# Designing a Minibinder Against a Flavodoxin Family Protein

The target is a flavodoxin family protein from Tepidibacter.

Target sequence: MKKLVVYYSFEGNTKLLSQTIAQNLDAEILELKIKNEVKRKGFMKYLWGGKSVFMKDKPELEPIAINIDEYDVLIIGTPVWAGTFAPGLRTFFDKYNIQNKNIFLFCTHEGGQGKTLENMKSKLDMNNIVDCKDFVNVSKNIELSKNIAKKWVKETISEFNINK

Starting binder, the first parent: MTFSEESWEELKEILDANGMYDPEDFEGVESLEDLHDAAISILELFYDEYLEKYDDLSFDEFVDAFLDQYEDYFDDYDLFAALFQ

The two are predicted to dock like this:
């Protein structure tokens, strides 16, 4: 089965785990990049992030050259923003008619995942959601988080491929 | 709801402890009143954008709904929320 890791990352935590997962699966990788993204820090990051989630913004993405239809397995990662998935993924889900895929979901957060994985599932309801995982405090536990991701790949994603 | 100067220093400490404080965001802010005015001005910009898509909330209702997203993330939510109200 052809495998693609798709992710959005703001501070690099989701990027780190997406790269780790892709390397251990020999999967291709797609970063969702927001066109002309302004990356704010501190209080402004908090306010503008919350605004984007509250208004259900669909920011324009940089062009995507990968044909999503060619992949049987998608691994989709997001940071948690105000208890849900990042706005760039809203654009991705609404632009592409993703169906009949085997999907693994993950999120990164510092203290609570909220409804992130549930909300992603609801956007992907024409698919087989195989498993979901959250990763806590990645930037403070880099090597532990990478090892947890490798274990998840070995015990769940690779096991799924063997048993199919 | 009103602030004190003690509340301003406490708010800065809470924001900093949560990785939410960047001195550049607060340049030109010399008092709690300045911070409050800046915060409200930002929410007015958000509300102007909200009105381009929706028309079901007043500004005050918008602010309440917007702040409700953060309620479970702060032990001192009431102090944080008072900045915007």
């Amino acid at each position: 089965m052809k495998k693609l890791v798709v992710y959005y990352s703001f501070e690099g935590n989701t990027k780190l785990l997406s790269q780790t997962i892709a390397q251990n699966l020999d999967a291709e990788i797609l970063e969702l990049k927001i066109k002309n993204e302004v990356k704010r820090k501190g209080f402004m990051k908090y306010l503008w992030g919350g605004k984007s989630v509250f208004m259900k913004d669909k920011p324009e993405l940089e062009p995507i050259a990968i044909n999503i239809d060619e992949y049987d397995v998608l691994i989709i990662g997001t940071p948690v923003w105000a208890g849900t998935f990042a706005p760039g993924l809203r654009t991705f889900f609404d632009k592409y008619n993703i169906q009949n895929k085997n999907i693994f979901l993950f999120c990164t957060h510092e203290g609570g995942q909220g409804k992130t994985l549930e909300n992603m599932k609801s956007k992907l309801d024409m698919n087989n959601i195989v498993d979901c995982k959250d990763f806590v405090n990645v930037s403070k536990n880099i090597e532990l988080s990478k090892n947890i991701a490798k274990k998840w790949v070995k015990e769940t994603i690779s096991e799924f491929n063997i048993n199919k | 709801m009103t602030f004190s100067e003690e509340s301003w220093e406490e708010l800065k400490e809470i924001l900093d402890a949560n990785g939410m404080y960047d001195p550049e965001d607060f340049e030109g802010v010399e008092s709690l009143e300045d911070l409050h005015d800046a915060a409200i001005s930002i929410l007015e910009l958000f509300y102007d954008e909200y009105l381009e898509k929706y028309d079901d909330l007043s500004f005050d209702e918008f602010v309440d709904a917007f702040l409700d997203q953060y309620e479970d993330y702060f032990d001192d939510y009431d102090l944080f929320a008072a900045l915007f109200q």

Every structure and binding effect described here is computed from predicted structures; none has been measured.

## Helix 3 and its polar position 69

Problem: Explain how Q69M on helix 3, made together with D76N in the loop that follows, changes predicted binding to the target.

Solution: The pair is predicted to improve binding, and it becomes the new parent. Gln69 packs against the target's Gly50 and Phe54, and its side chain hydrogen-bonds to the backbone of Gly50. Met69 gives up that bond but reaches Val53 and Ala82 as well. The likely reason is that a nonpolar side chain suits this largely nonpolar patch. Residue 76 has no steady contact before or after, so its share is unknown.

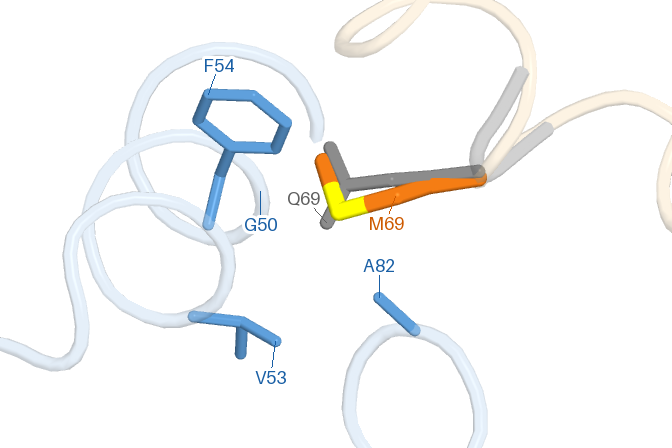
Q69M beside the target's Gly50, Val53, Phe54 and Ala82, with the old side chain in gray, the new one in orange and the target's residues in blue. Dashes in these pictures mark polar contacts in a single prediction; the text counts only contacts that most of the models share.

Problem: True or false: the mutant with I42E on helix 2 and M69L on helix 3 is predicted to bind the target less tightly than the parent does.

Solution: True, it is predicted to bind less tightly, so the parent stays. Ile42 packs on the target's Met44 and Leu47; Glu42 keeps only Met44. Leu69 holds Gly50, Phe54 and Ala82 but loses Val53. A charged side chain is probably a poor partner for Met44 and Leu47, though the two mutations are not separated here.

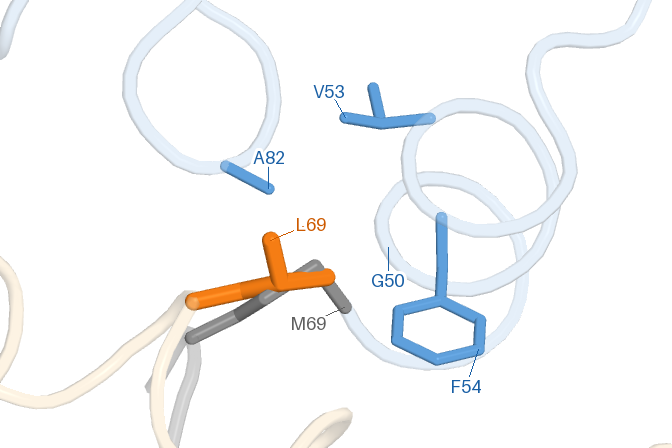
M69L beside the target's Gly50, Val53, Phe54 and Ala82.

## Lys51, Phe54 and the far helices

Problem: Does E49V on helix 2, combined with F80D on helix 4, confer improved predicted recognition of the target?

Solution: No, predicted recognition worsens sharply, and the parent is kept. Glu49 forms a salt bridge with the target's Lys51, although it also sits near the like-charged Asp57. Phe80 packs on the target's Phe43. Valine cannot form a salt bridge, and aspartate swaps an aromatic ring for a charge, so both losses plausibly hurt. The mutant's modelled placement is too uncertain to show any new contacts.

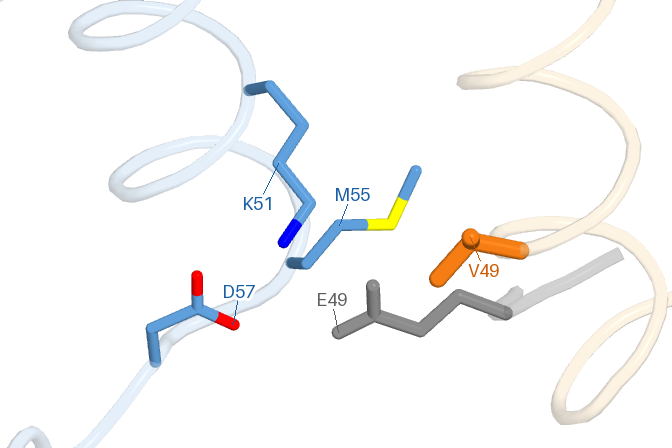
E49V beside the target's Lys51, Met55 and Asp57.

Problem: Explain how L15R on helix 1 and F62I on helix 3, made together, change predicted binding.

Solution: They are predicted to erode binding severely, and the parent stands. Leu15 has no steady contact with the target, whereas Phe62 packs on the target's Phe54 and Met55. Isoleucine is smaller and has no aromatic ring, which may weaken that packing. No dependable pose emerges for the mutant, so the effect of Arg15 cannot be told apart.

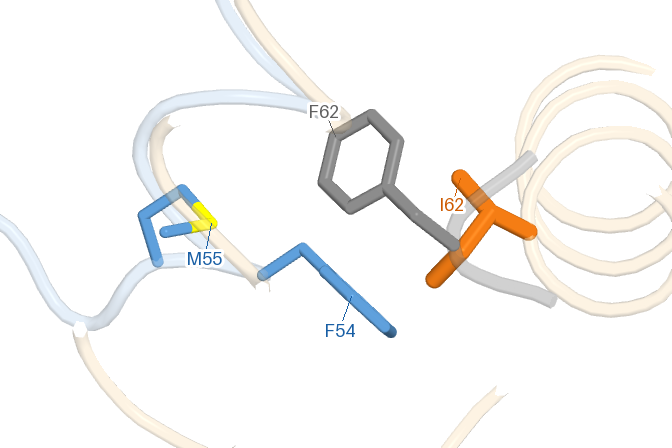
F62I beside the target's Phe54 and Met55.

Problem: True or false: a mutant carrying N18Y on helix 1, Y50F on helix 2 and L83T on helix 4 is predicted to bind less tightly than the parent.

Solution: True, and by a wide margin; the parent remains. In the parent, Asn18 only grazes the target's Tyr46, Tyr50 packs on Phe54 and Met55, and Leu83 packs on Phe43. Threonine is smaller and more polar than leucine, a plausible handicap beside Phe43. The contacts do not show why Y50F should matter, and without a trustworthy pose the blame cannot be divided.

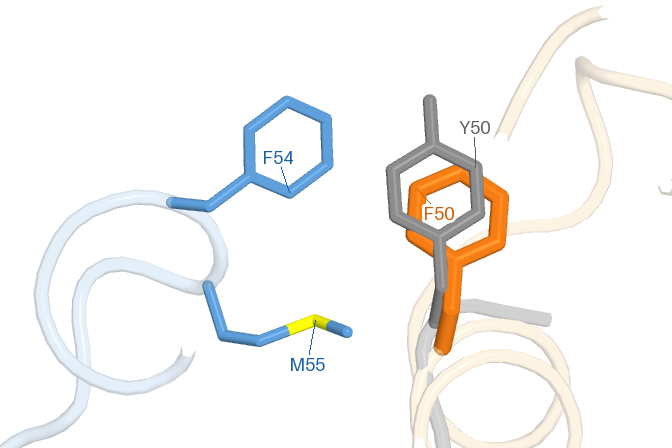
Y50F beside the target's Phe54 and Met55.

## The loop at Phe43 and helix 2 at Lys51

Problem: Does the trio of M20F and D22G, both in the loop after helix 1, and E49S on helix 2 confer improved predicted recognition?

Solution: No, predicted recognition worsens, and the parent is retained. Phe20 keeps both the backbone hydrogen bond with the target's Phe43 and the packing on Tyr46. Gly22 loses Asp22's packing on Lys41, and Ser49 loses the salt bridge with Lys51. Removing two acidic side chains near lysines is the likeliest cause, though the trio was tested only as a set.

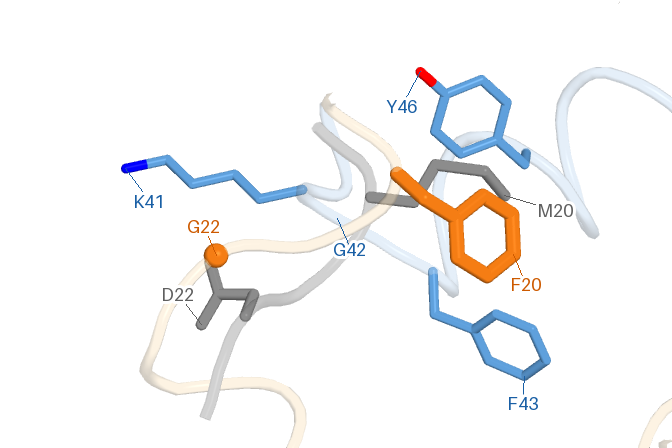
M20F and D22G beside the target's Lys41, Gly42, Phe43 and Tyr46.

Problem: Explain how F46M on helix 2 and F66S on helix 3 together change predicted binding.

Solution: They are predicted to erode binding severely, so the parent stays. Phe46 packs on the target's Leu47, Trp48 and Lys51, while Phe66 covers Leu47, Gly50, Lys51 and Phe54. The mutant has no reliable modelled pose. Losing two aromatic rings, one of them to a small polar serine, probably strips away much of the nonpolar packing.

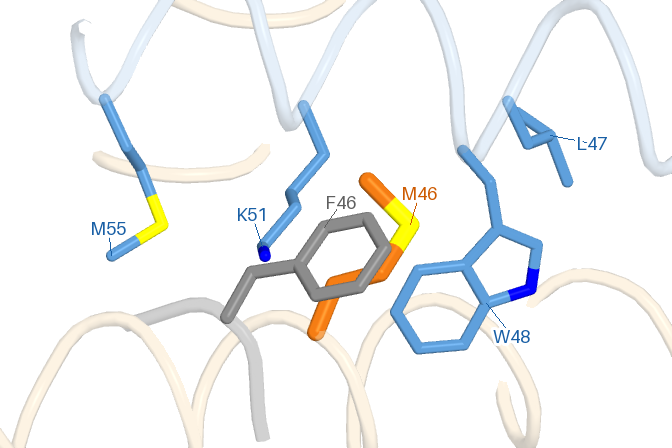
F46M beside the target's Leu47, Trp48, Lys51 and Met55.

Problem: True or false: the mutant with A38E and E49D, both on helix 2, is predicted to bind less tightly than the parent.

Solution: False; predicted binding is roughly equal, and the parent is not replaced. Asp49 retains the salt bridge with the target's Lys51, and the like-charge approach to Asp57 is no longer seen. Glu38 merely grazes Met44, where Ala38 had no steady contact. Keeping an acid at position 49 probably explains why little is lost.

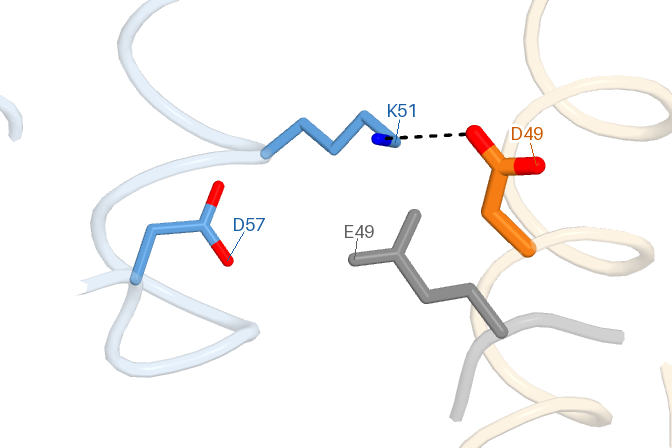
E49D beside the target's Lys51 and Asp57.

Problem: Does the loop pair M20I and Y21M confer improved predicted recognition?

Solution: Yes, predicted recognition improves, and this mutant becomes the parent. Met20 packs on the target's Tyr46 and shares a backbone hydrogen bond with Phe43; Ile20 packs on Phe43 instead, without that bond. Tyr21 only brushes Gly42, whereas Met21 packs on Phe43. Two nonpolar side chains against an aromatic ring are a plausible source of the gain, which cannot be split between them.

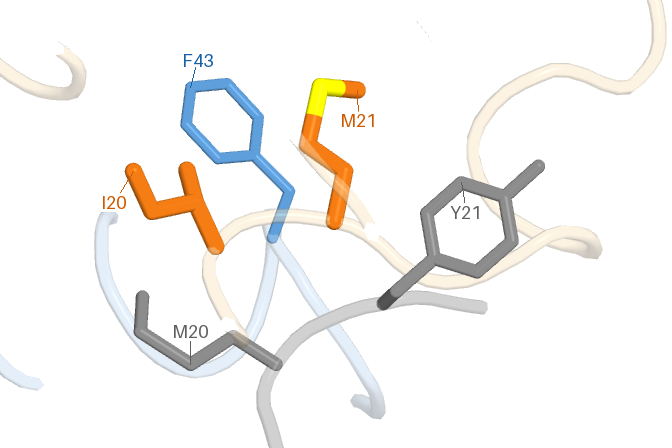
M20I and Y21M beside the target's Phe43, with the old binder laid onto the new pose.

## From Lys51 to the loops around Ala82 and Gly112

Problem: Explain how E49D on helix 2, with M69Q and Y73Q on helix 3, changes predicted binding.

Solution: The trio is predicted to boost binding and is carried forward as the parent. Asp49 keeps the salt bridge with the target's Lys51. Gln69, the starting residue restored, hydrogen-bonds through its side chain to the backbone of Gly50 and Phe54, while losing Met69's packing on Val53. Tyr73 packs on Tyr46; Gln73 instead packs on Ala82 and its side chain hydrogen-bonds to the backbone of Gly112. The added polar bonds may outweigh the lost packing, but no single mutation can claim the gain.

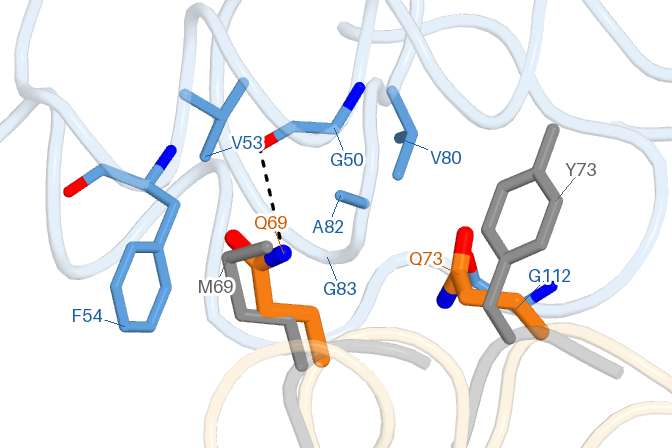
M69Q and Y73Q beside the target's Gly50, Val53, Phe54, Val80, Ala82, Gly83 and Gly112.

Problem: True or false: the mutant with M21Q and D22L in the loop and L83E on helix 4 is predicted to bind less tightly than the parent.

Solution: True, far less tightly, and the parent holds. Met21 and Leu83 both pack on the target's Phe43; Gln21 has no steady contact and Glu83 barely reaches that ring. Ile20 and Asp25 lose their contacts with Phe43 too. New contacts from helix 1, including a salt bridge between Glu6 and the target's Lys41, do not make up for it. Polar and charged replacements probably suit Phe43 poorly.

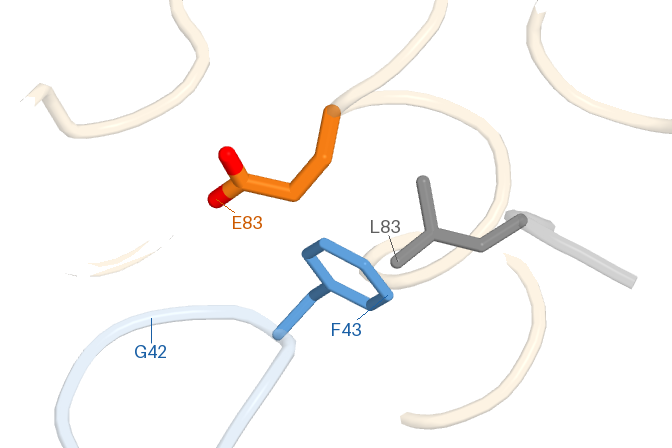
L83E beside the target's Gly42 and Phe43, with the old binder laid onto the new pose.

Problem: Does the helix 3 pair Q69L and Q73E confer improved predicted recognition?

Solution: No; predicted recognition is about unchanged, and the parent stays. Leu69 trades Gln69's hydrogen bonds for packing on the target's Gly50, Val53, Phe54 and Ala82. Glu73 hydrogen-bonds through its side chain to the backbone of Ala82 and Gly83, in place of Gln73's bond to Gly112. Gains and losses seem to offset each other, which would fit a site that accepts either polar bonding or nonpolar packing.

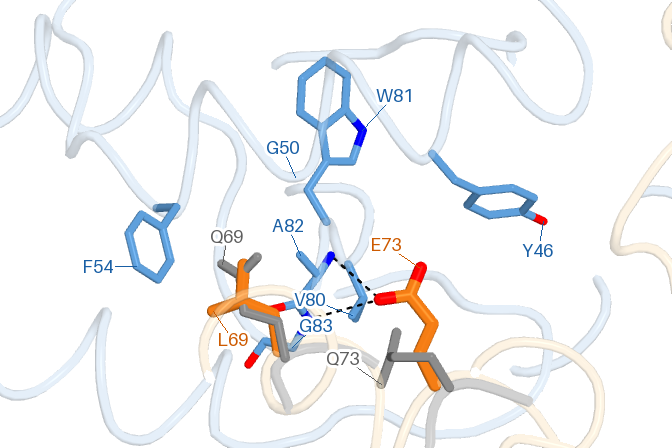
Q73E and Q69L beside the target's Tyr46, Gly50, Phe54, Val80, Trp81, Ala82 and Gly83.

## Loop ends and the outer face of helix 2

Problem: Explain how M21Q, in the first loop, and F74L, in the loop after helix 3, change predicted binding.

Solution: Together they are predicted to erode binding, and the parent is kept. Gln21 slips from packing on the target's Phe43 to brushing Gly42. Phe74 packs on the target's Tyr46, but Leu74 has no steady contact. Loss of nonpolar contact at both places is the probable cause; Gln73 also loses its contacts with Ala82 and Gly112.

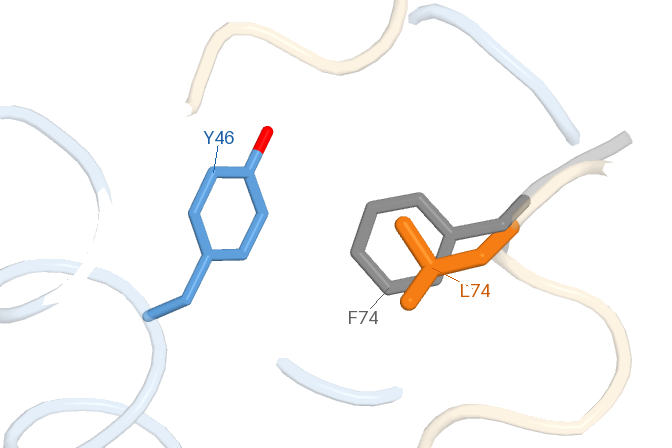
F74L beside the target's Tyr46.

Problem: True or false: the mutant with D16I on helix 1 and A38Q on helix 2 is predicted to bind less tightly than the parent.

Solution: False; it is predicted to bind more tightly, and it becomes the parent. Yet residue 16 has no steady contact with the target before or after, and Gln38 only skims Met44. Elsewhere, Tyr70 gains packing on Gly50, while Gln73 exchanges its bond to Gly112 for one to the backbone of Ala82. These small shifts do not clearly explain the gain.

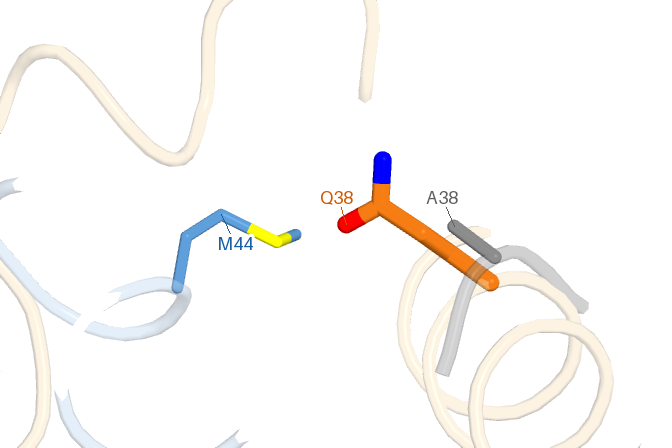
A38Q beside the target's Met44.

## Aromatic side chains from helix 2 to helix 4

Problem: Does F46M on helix 2, paired this time with F80L on helix 4, confer improved predicted recognition?

Solution: No, predicted recognition worsens greatly, and the parent remains. Met46 still packs on the target's Trp48 and Lys51 but loses Leu47. Leu80 barely meets Phe43, on which Phe80 packs, and Ile20 loses Phe43 as well. Both replacements are nonpolar, so the missing aromatic rings are the likelier problem.

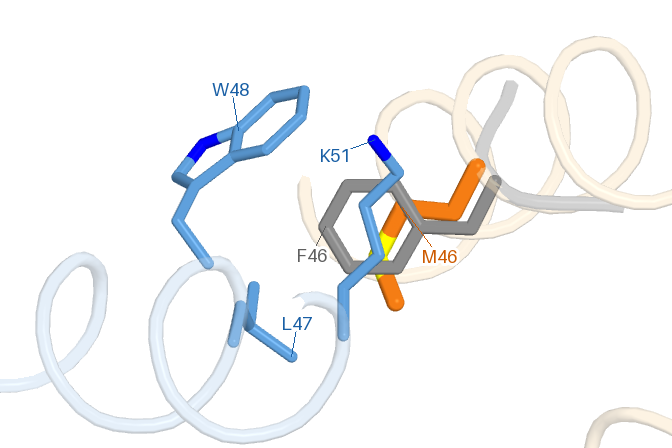
F46M beside the target's Leu47, Trp48 and Lys51.

Problem: Explain how I20T in the loop, Y70L on helix 3 and F84W on helix 4 change predicted binding.

Solution: The trio is predicted to erode binding severely, so the parent stands. Tyr70 packs on the target's Tyr46, Gly50 and Ala82, and its side chain hydrogen-bonds to the backbone of Tyr46 and Gly50. Leucine cannot make those bonds and only skims the same area. Thr20 barely meets Phe43, and Trp84 loses Phe84's packing on Phe43 and Leu47. The lost bonds and packing probably add up, but their shares are unknown.

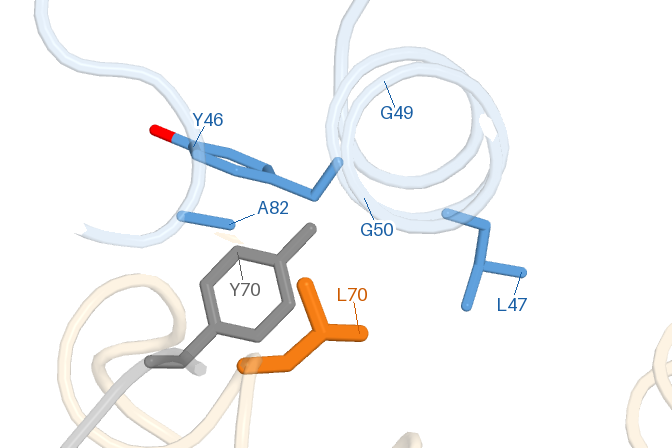
Y70L beside the target's Tyr46, Leu47, Gly49, Gly50 and Ala82.

The best design overall is therefore the D16I and A38Q mutant, predicted to bind far better than the starting binder. It differs from the start by D16I, M20I, Y21M, A38Q, E49D, Y73Q and D76N.

Final binder: MTFSEESWEELKEILIANGIMDPEDFEGVESLEDLHDQAISILELFYDDYLEKYDDLSFDEFVDAFLDQYEDQFDNYDLFAALFQ

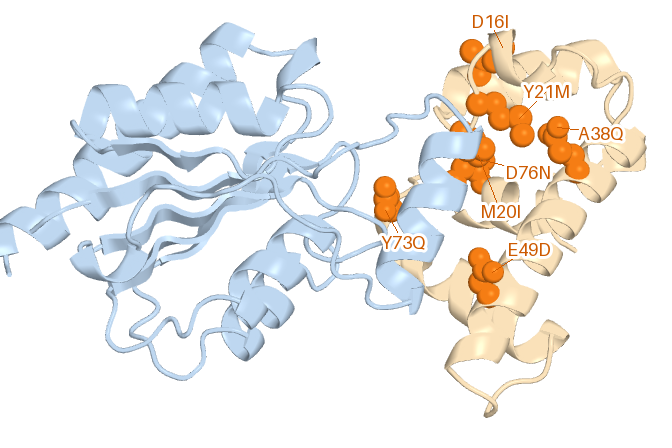
The whole final complex, with the target in pale blue, the binder in pale orange and the side chains that differ from the start as orange spheres.

## What this target wants from a binder

The predictions favor a broad nonpolar surface with a few well-placed polar groups. Around the target's Phe43, they favor isoleucine at binder position 20, methionine at 21, leucine at 83 and phenylalanine at 80 and 84. Polar or charged replacements at 20, 21 and 83 all appear in weaker mutants, as do aspartate and leucine at 80.

Along the target's helical stretch from Met44 to Met55, the predictions favor keeping Ile42, Phe46, Tyr50, Phe62 and Phe66. Phe74 and Tyr70 serve Tyr46, with Tyr70 adding hydrogen bonds. Most of these positions were changed only alongside others, so their individual weight remains uncertain.

Position 49 is best kept acidic to pair with the target's Lys51: aspartate does well, while the valine and serine mutants fare worse. Position 69 is more forgiving, since glutamine, methionine and leucine each appear in at least one mutant that holds its own. At 73, glutamine or glutamate can hydrogen-bond to the backbone of the loops near Ala82.

The predictions advise against putting charge into the nonpolar patches, trimming the aromatic residues or removing the acid opposite Lys51. The benefits seen with D16I, A38Q and D76N lack a clear explanation in the contacts, so they are weaker guides for a new design.